The target is the methylated-DNA-[protein]-cysteine S-methyltransferase DNA binding domain-containing protein from Corynebacterium.

Target sequence: MVESLELSDATERVLQACERIPSGCVASYGEVGVQAGLGARQVGRIMREHGHLVCWWRVVRADGSSAVADRARAHWDEEGIAHDGERVDMRAHRFEWDG

Starting minibinder: PKTLLRRVLDGEIRTSEEMRRVVREATRAERREALMMIDDYLAFFRRRGGKSEGERRVDRILRRVALYLEDAL

Structure prediction before any mutation:
């Protein structure tokens, strides 16, 4: 029998929220948290553990900064996400969730 | 929608033939994204402490998928 990686309901909700963010857009951990029914810190823990399963570079802090900016920069450049090397331009790239 | 890596890791793509088909059907941009994400995983995410048996299986699948993606470019 093939053993799949089992993910909690909370993890699944976070990953599904992240999957809604299209190329060229970003969202904050808090915004993902609203979609997943979780606080920003819990989203951050989930992203550290399971972020490799989604386009993790599209989730940043509210001010556009990222603890992993050094890894994210190539992805930001590929998608045309404006940044200064440390912070994404949130005004230009923030994803509009539902109305 | 789910990334290719997410689909593989969720068990939606199980056999080598299924892996090849999904890679063949992916656009060039999707293939590049998947390769970048596998590289991030291998270089960055998998460095956490000891690995479970499930995690070692995931590593093997991702290395195989990377080979198919490189072949497809």

All structures and changes in binding described here are computational predictions, not measurements.

Trial 1 makes R6H+R57I in the starting design, and the pair is predicted to be very harmful. The binder's Arg6, in helix 1, forms salt bridges with the target's Glu12 and Glu19 and lies against Leu15 and Leu53. Its Arg57, in helix 4, touches the target's Val2. The variant has no reliable binding pose. Histidine is shorter than arginine and mostly neutral, so lost charge pairing is a plausible cause, though either mutation could contribute.

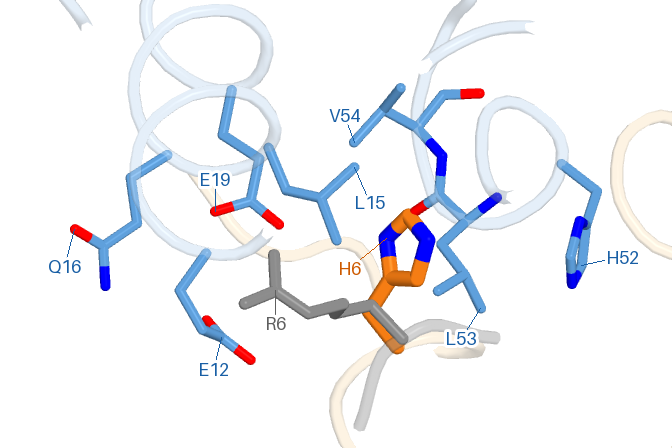
R6H on the earlier pose near the target's Glu12, Glu19 and Leu53, with the old side chain gray, the new one orange and target residues blue. Dashes in these pictures mark polar contacts in a single prediction; the discussion ignores those that don't recur across predictions.

In trial 2, R6M+Y41L is also predicted to do great harm. Methionine preserves a long, flexible chain at binder position 6 but has no charge to offer the glutamates. In helix 3, leucine removes the ring that Tyr41 rests against the target's His52. Again no dependable pose emerges.

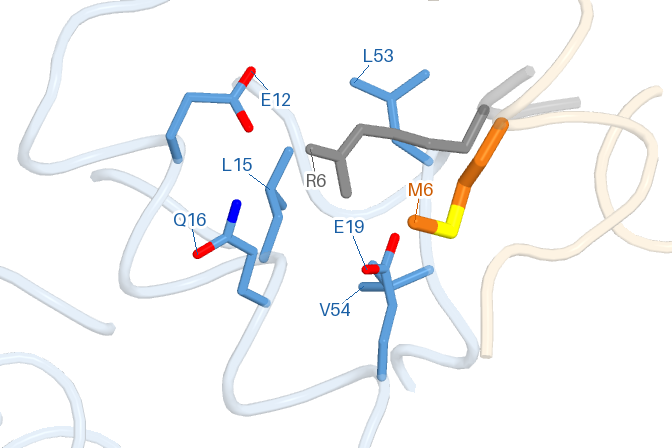
R6M on the earlier pose, beside the target's Glu12, Leu15, Glu19 and Leu53.

Trial 3 introduces E33R+M36R, which is predicted to be very helpful. Both positions lie in helix 3. The binder's Glu33 paired with the target's Arg58 but sat near the like-charged Glu79. Arg33 reverses that arrangement, pairing with Glu79 and sitting near Arg58, and it also lies against Trp57. Arg36 keeps methionine's contacts with the target's Ala74 and His75.

Elsewhere, the binder's Leu9 gains a backbone hydrogen bond to the target's Leu5, while its Arg32 loses a salt bridge to Glu78. Arginine may suit this patch because it can both cover an aromatic ring and reach acidic groups, but neither mutation can be credited alone. This becomes the best design so far, and the following trials build on it.

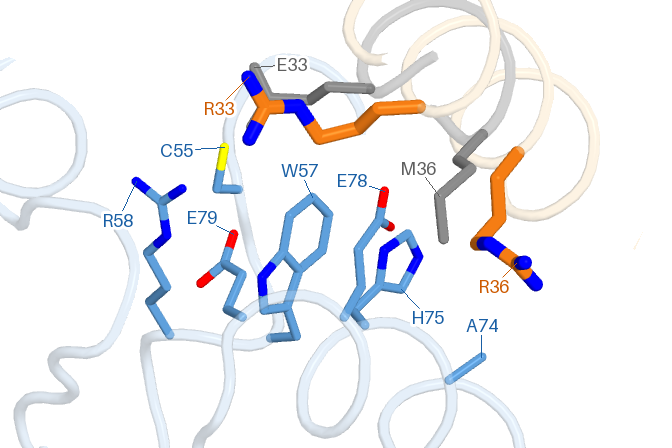
E33R+M36R among the target's Trp57, Arg58, Ala74, His75, Glu78 and Glu79.

Trial 4 tests F44H, and the prediction is that it is severely harmful. The binder's Phe44, in helix 3, makes a hydrophobic contact with the target's Val68. With histidine there, the binder cannot be placed with confidence. A smaller, more polar ring is probably a poor partner for valine.

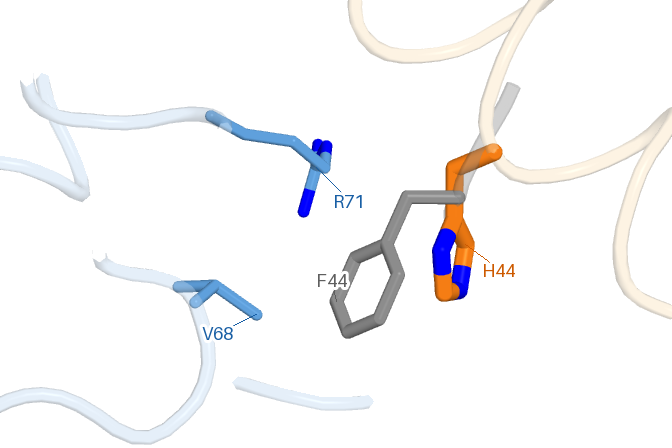
F44H near the target's Val68 and Arg71.

L5M, in trial 5, is predicted to be highly harmful. The binder's Leu5, in helix 1, only grazes the target's His52 and Leu53, whereas methionine settles against Leu53. Other contacts appear, but the binder's Leu9 loses its backbone hydrogen bond and its Met37 leaves the target's Val54. The target's Arg71 also loses its salt bridge with the binder's Asp39 and ends up near the like-charged Arg47. The closer local fit may come at the expense of the wider interface.

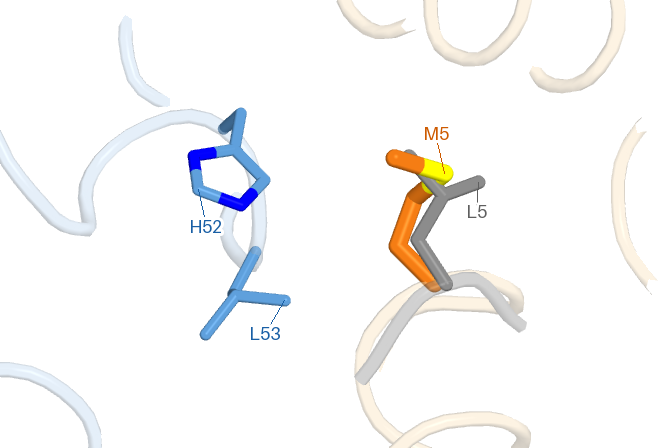
L5M beside the target's His52 and Leu53.

For trial 6, R36K+D40G is predicted to be very harmful. In the best design so far, the binder's Asp40 in helix 3 hydrogen-bonds to the target's Trp56 and His75 and forms a salt bridge with Arg71. Glycine can do none of this and tends to destabilize helices. Lysine keeps the charge of Arg36 but lacks its broad, flat tip. No reliable pose remains, and the loss of Asp40 is the likelier cause, although it is not tested alone.

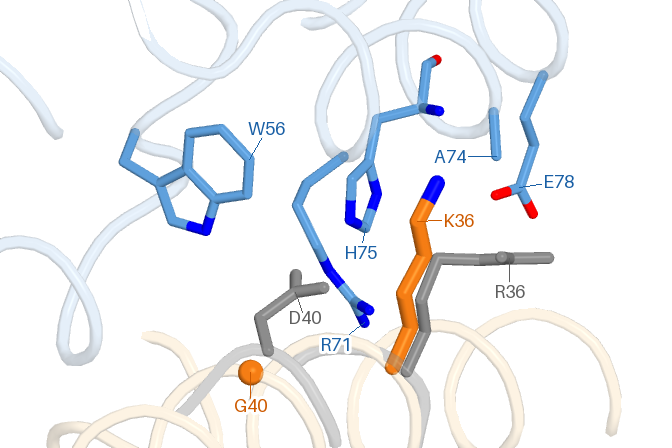
R36K+D40G on the earlier pose, with the target's Trp56, Arg71, Ala74, His75 and Glu78.

Trial 7 combines P1Q+L5M, with a strongly harmful predicted effect. The binder's terminal Pro1 hardly reaches the target's Glu19, while Gln1 makes a backbone hydrogen bond with it. Met5 now lies against both His52 and Leu53 of the target. These apparent gains do not explain the result, but it agrees with the outcome of L5M alone.

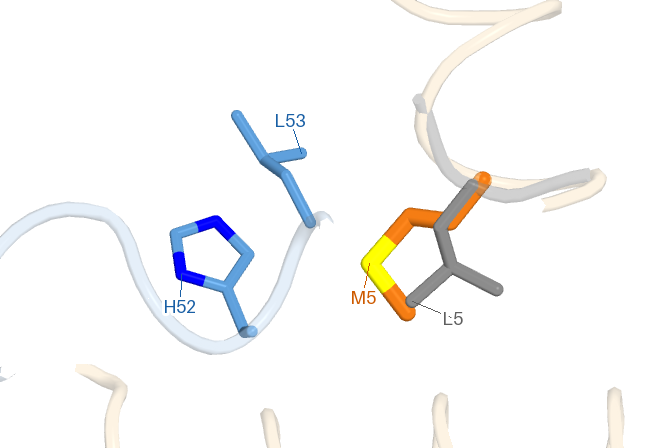
L5M, as modelled in trial 7, next to the target's His52 and Leu53.

In trial 8, R6N on its own is predicted to be very harmful. Asparagine is short and neutral, so it cannot replace the binder's salt bridges to Glu12 and Glu19 or easily cover Leu15 and Leu53. The variant finds no convincing pose, which shows that changing Arg6 is enough to undo the modelled complex.

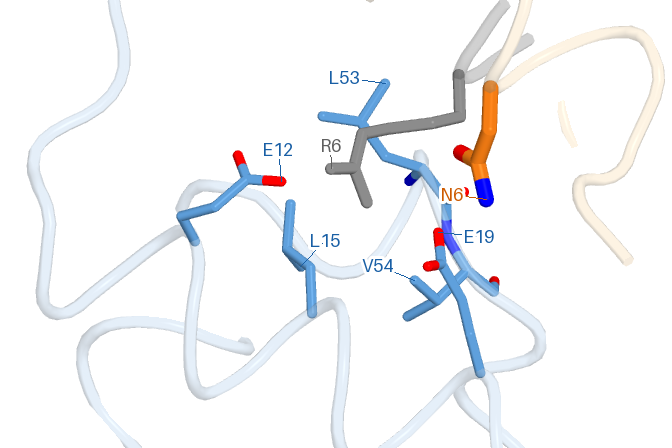
R6N on the earlier pose, facing the target's Glu12, Leu15, Glu19 and Leu53.

Trial 9 makes A43E+F45M in helix 3, and the pair is predicted to be badly harmful. The binder's Ala43 sits at the fringe of the target's Arg71, yet glutamate forms no lasting contact there. Phe45 rests on the target's Gly51, His52 and Trp56, and methionine holds none of them. Nearby, the binder's Arg36, Asp39 and Asp40 each lose an interaction. A flat ring may be needed to seat this part of the helix, though Glu43 could share the blame.

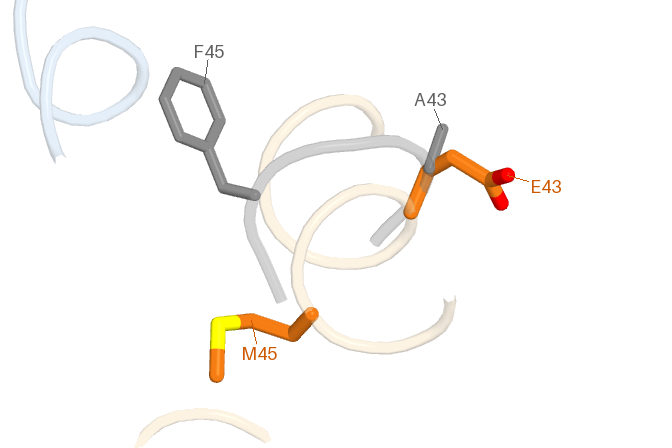
A43E+F45M with the old binder laid onto the new pose, and no target residue close enough to be drawn.

Great harm is also predicted for M19D in trial 10. The binder's Met19, in helix 2, touches the target's Met1. Aspartate loses that contact, and the binder's Arg36 comes away from Ala74. So small a contact change hardly explains the size of the effect. A short, charged residue might also disturb the binder's own helices.

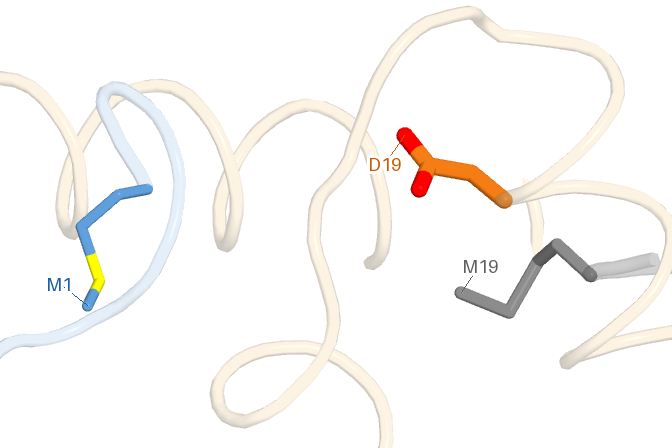
M19D near the target's Met1.

Trial 11 tries F44V, which is predicted to be very harmful. Valine keeps binder position 44 hydrophobic, but it has much less reach toward the target's Val68 and is less suited to a helix. The pose becomes unreliable. Taken with F44H, this suggests that the site needs both bulk and nonpolar character.

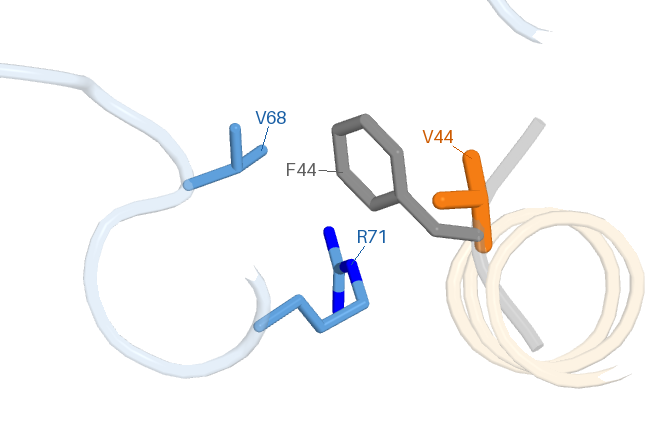
F44V near the target's Val68 and Arg71.

With F45D+I61E in trial 12, the predicted effect is again severely harmful. Aspartate puts a small, charged group where the binder's Phe45 covered Gly51, His52 and Trp56. Ile61, in helix 4, has no consistent contact with the target, so glutamate there might act through the binder's fold. No trustworthy pose is found, and the effects cannot be separated.

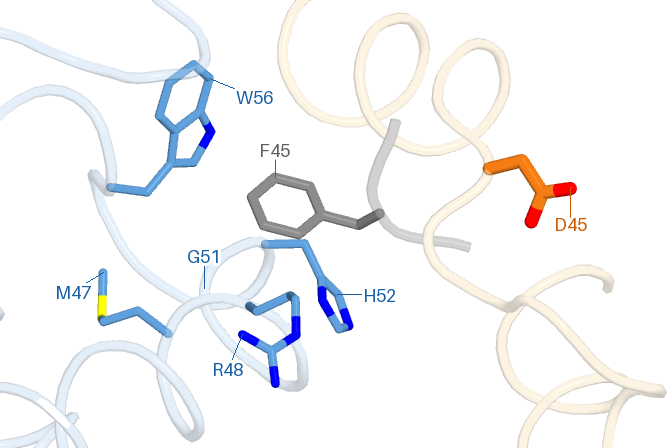
F45D on the earlier pose, near the target's Gly51, His52 and Trp56.

Trial 13 makes L9M, a mutation predicted to be very harmful. Like leucine, methionine at this helix 1 position keeps the backbone hydrogen bond to the target's Leu5 and lies against Leu5 and Leu53. The differences appear in helix 3 of the binder. Arg32 regains Glu78, but Asp39 loses Arg71, Asp40 loses its hydrogen bond to Trp56, and Phe44 leaves Val68. The local contacts give no explanation, though the distant losses suggest a subtle change in how the binder sits.

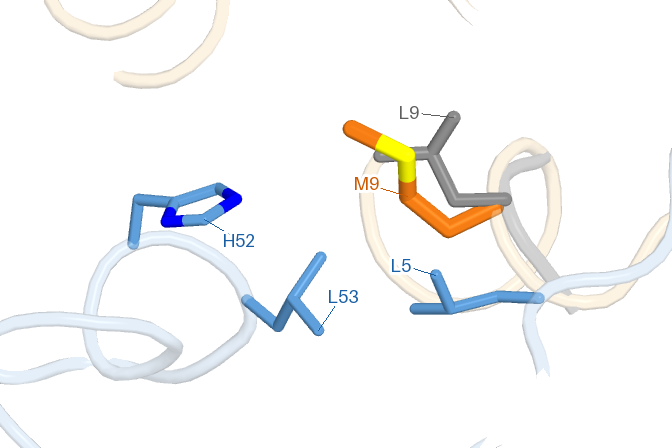
L9M beside the target's Leu5, His52 and Leu53.

In trial 14, F44H+F45M is predicted to be highly harmful. The binder shifts, so that His44 meets the target's His52 instead of Val68, and Met45 has no stable partner. The binder's Leu5 and Glu55 pick up contacts, but Arg36, Asp39 and Asp40 each lose one. The neighboring phenylalanines appear to help hold helix 3 in place.

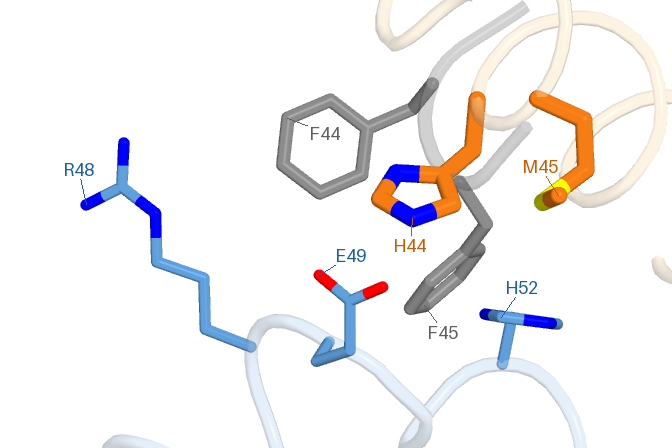
F44H+F45M with the old binder laid onto the new pose, near the target's Arg48, Glu49 and His52.

R14Y, in trial 15, is predicted to be very harmful. The binder's Arg14, in a loop, only brushes the target's Met1, while tyrosine rests on Val2. Helix 1 gains contacts with the target's Leu7 and Leu53, but the binder's Phe44 leaves Val68 and its Asp40 loses the hydrogen bond to Trp56. As with L9M, a change far from Phe44 may have loosened that end of the interface.

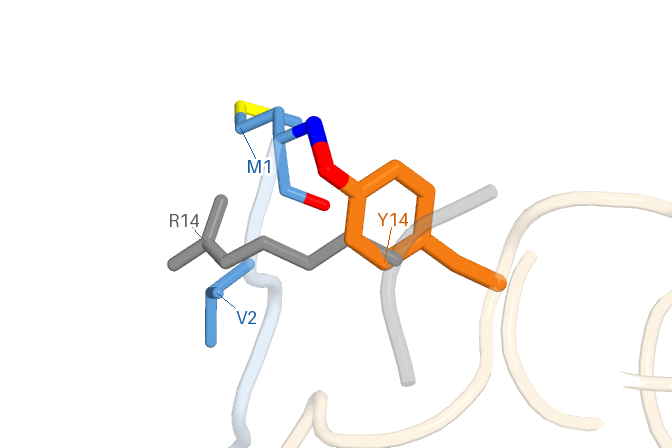
R14Y near the target's Met1 and Val2.

Trial 16 pairs P1R+Y41N and is predicted to be severely harmful. Arginine at the binder's first position could in principle reach the target's Glu19, which proline scarcely contacts, but no reliable pose forms. Asparagine, like leucine earlier, removes the ring that Tyr41 sets against the target's His52. That hints at a need for an aromatic residue, although both replacements came with another mutation.

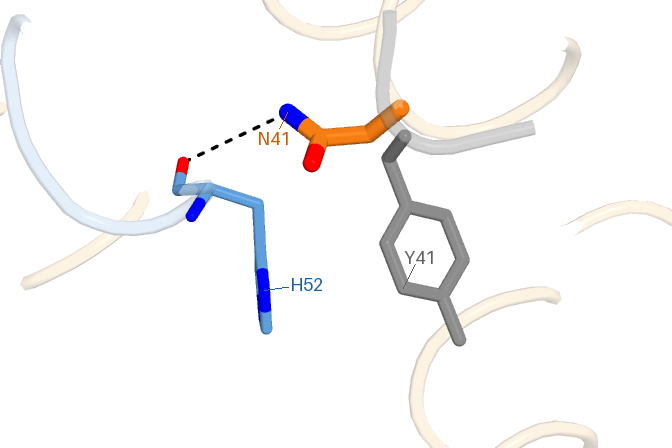
Y41N beside the target's His52.

For R6Q in trial 17, the prediction is once more very harmful. Glutamine is longer than asparagine and can donate hydrogen bonds, yet the binder still has no dependable pose. None of the replacements tried at binder position 6 has both arginine's charge and its reach, which the target's Glu12 and Glu19 seem to require.

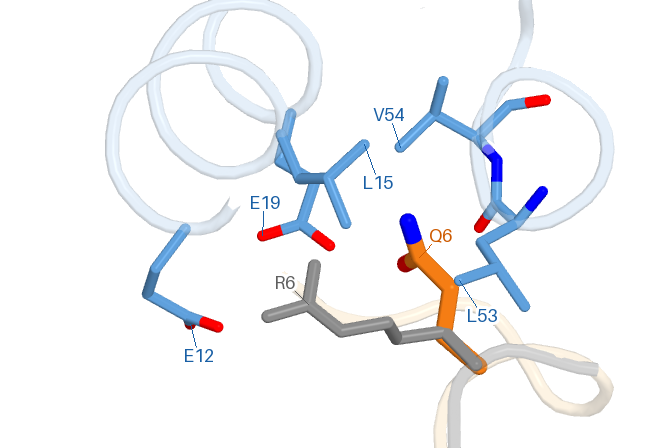
R6Q on the earlier pose, facing the target's Glu12, Leu15, Glu19 and Leu53.

Trial 18 makes L9H, which is predicted to be helpful. The binder's His9 hydrogen-bonds to the backbone of the target's Leu5, keeps leucine's contacts with Leu5 and Leu53, and also reaches Leu7. The binder's own Leu5 now meets His52, and its Glu55 meets the target's Leu5. A compact ring with polar atoms may suit this mix of leucines and loop backbone better than leucine or methionine does.

The binder's Met37 leaves Val54 and its Asp40 loses the hydrogen bond to Trp56, so those losses alone are unlikely to explain the earlier setbacks. L9H is kept.

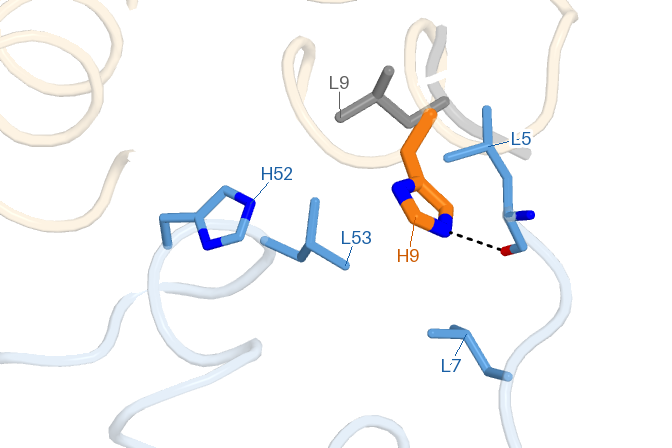
L9H among the target's Leu5, Leu7, His52 and Leu53.

The best design overall carries L9H+E33R+M36R. It is predicted to bind much better than the starting design, and its interface is modelled with confidence.

Final sequence: PKTLLRRVHDGEIRTSEEMRRVVREATRAERRRALRMIDDYLAFFRRRGGKSEGERRVDRILRRVALYLEDAL

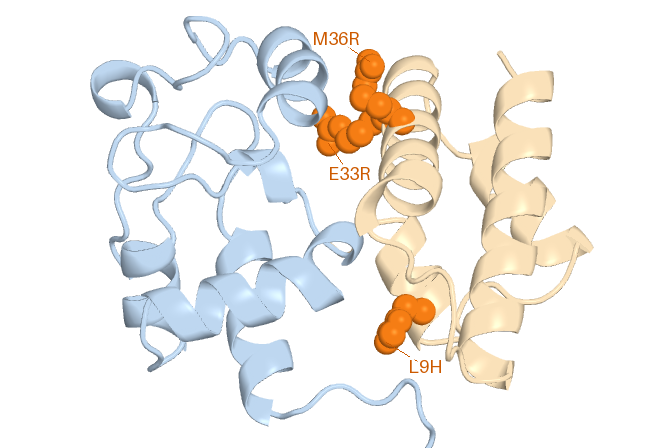
The whole final complex, with the target pale blue, the binder pale orange and the side chains that differ from the start as orange spheres.

The predictions favor a binder that holds this target mainly through helices 1 and 3. In helix 1, they favor a long, positive arginine at position 6 for the target's Glu12 and Glu19, and histidine at position 9 against Leu5, Leu7 and Leu53. In helix 3, they favor arginines at positions 33 and 36, introduced together, which in the final design rest on the target's Trp57, Ala74 and His75 and pair with Glu79 and Glu78. The same helix needs a large, nonpolar side chain like Phe44 for the target's Val68. The binder's acidic Asp40 facing Arg71 and His75, and the rings of Tyr41 and Phe45 around His52, also look worth keeping, though they were only changed alongside other mutations.

The predictions argue against neutral residues at binder position 6, smaller or more polar replacements for the helix 3 aromatics, methionine at positions 5 or 9, tyrosine at 14 and aspartate at 19. They also caution against judging a mutation by a new contact at the edge of the interface, since such gains often come with losses elsewhere.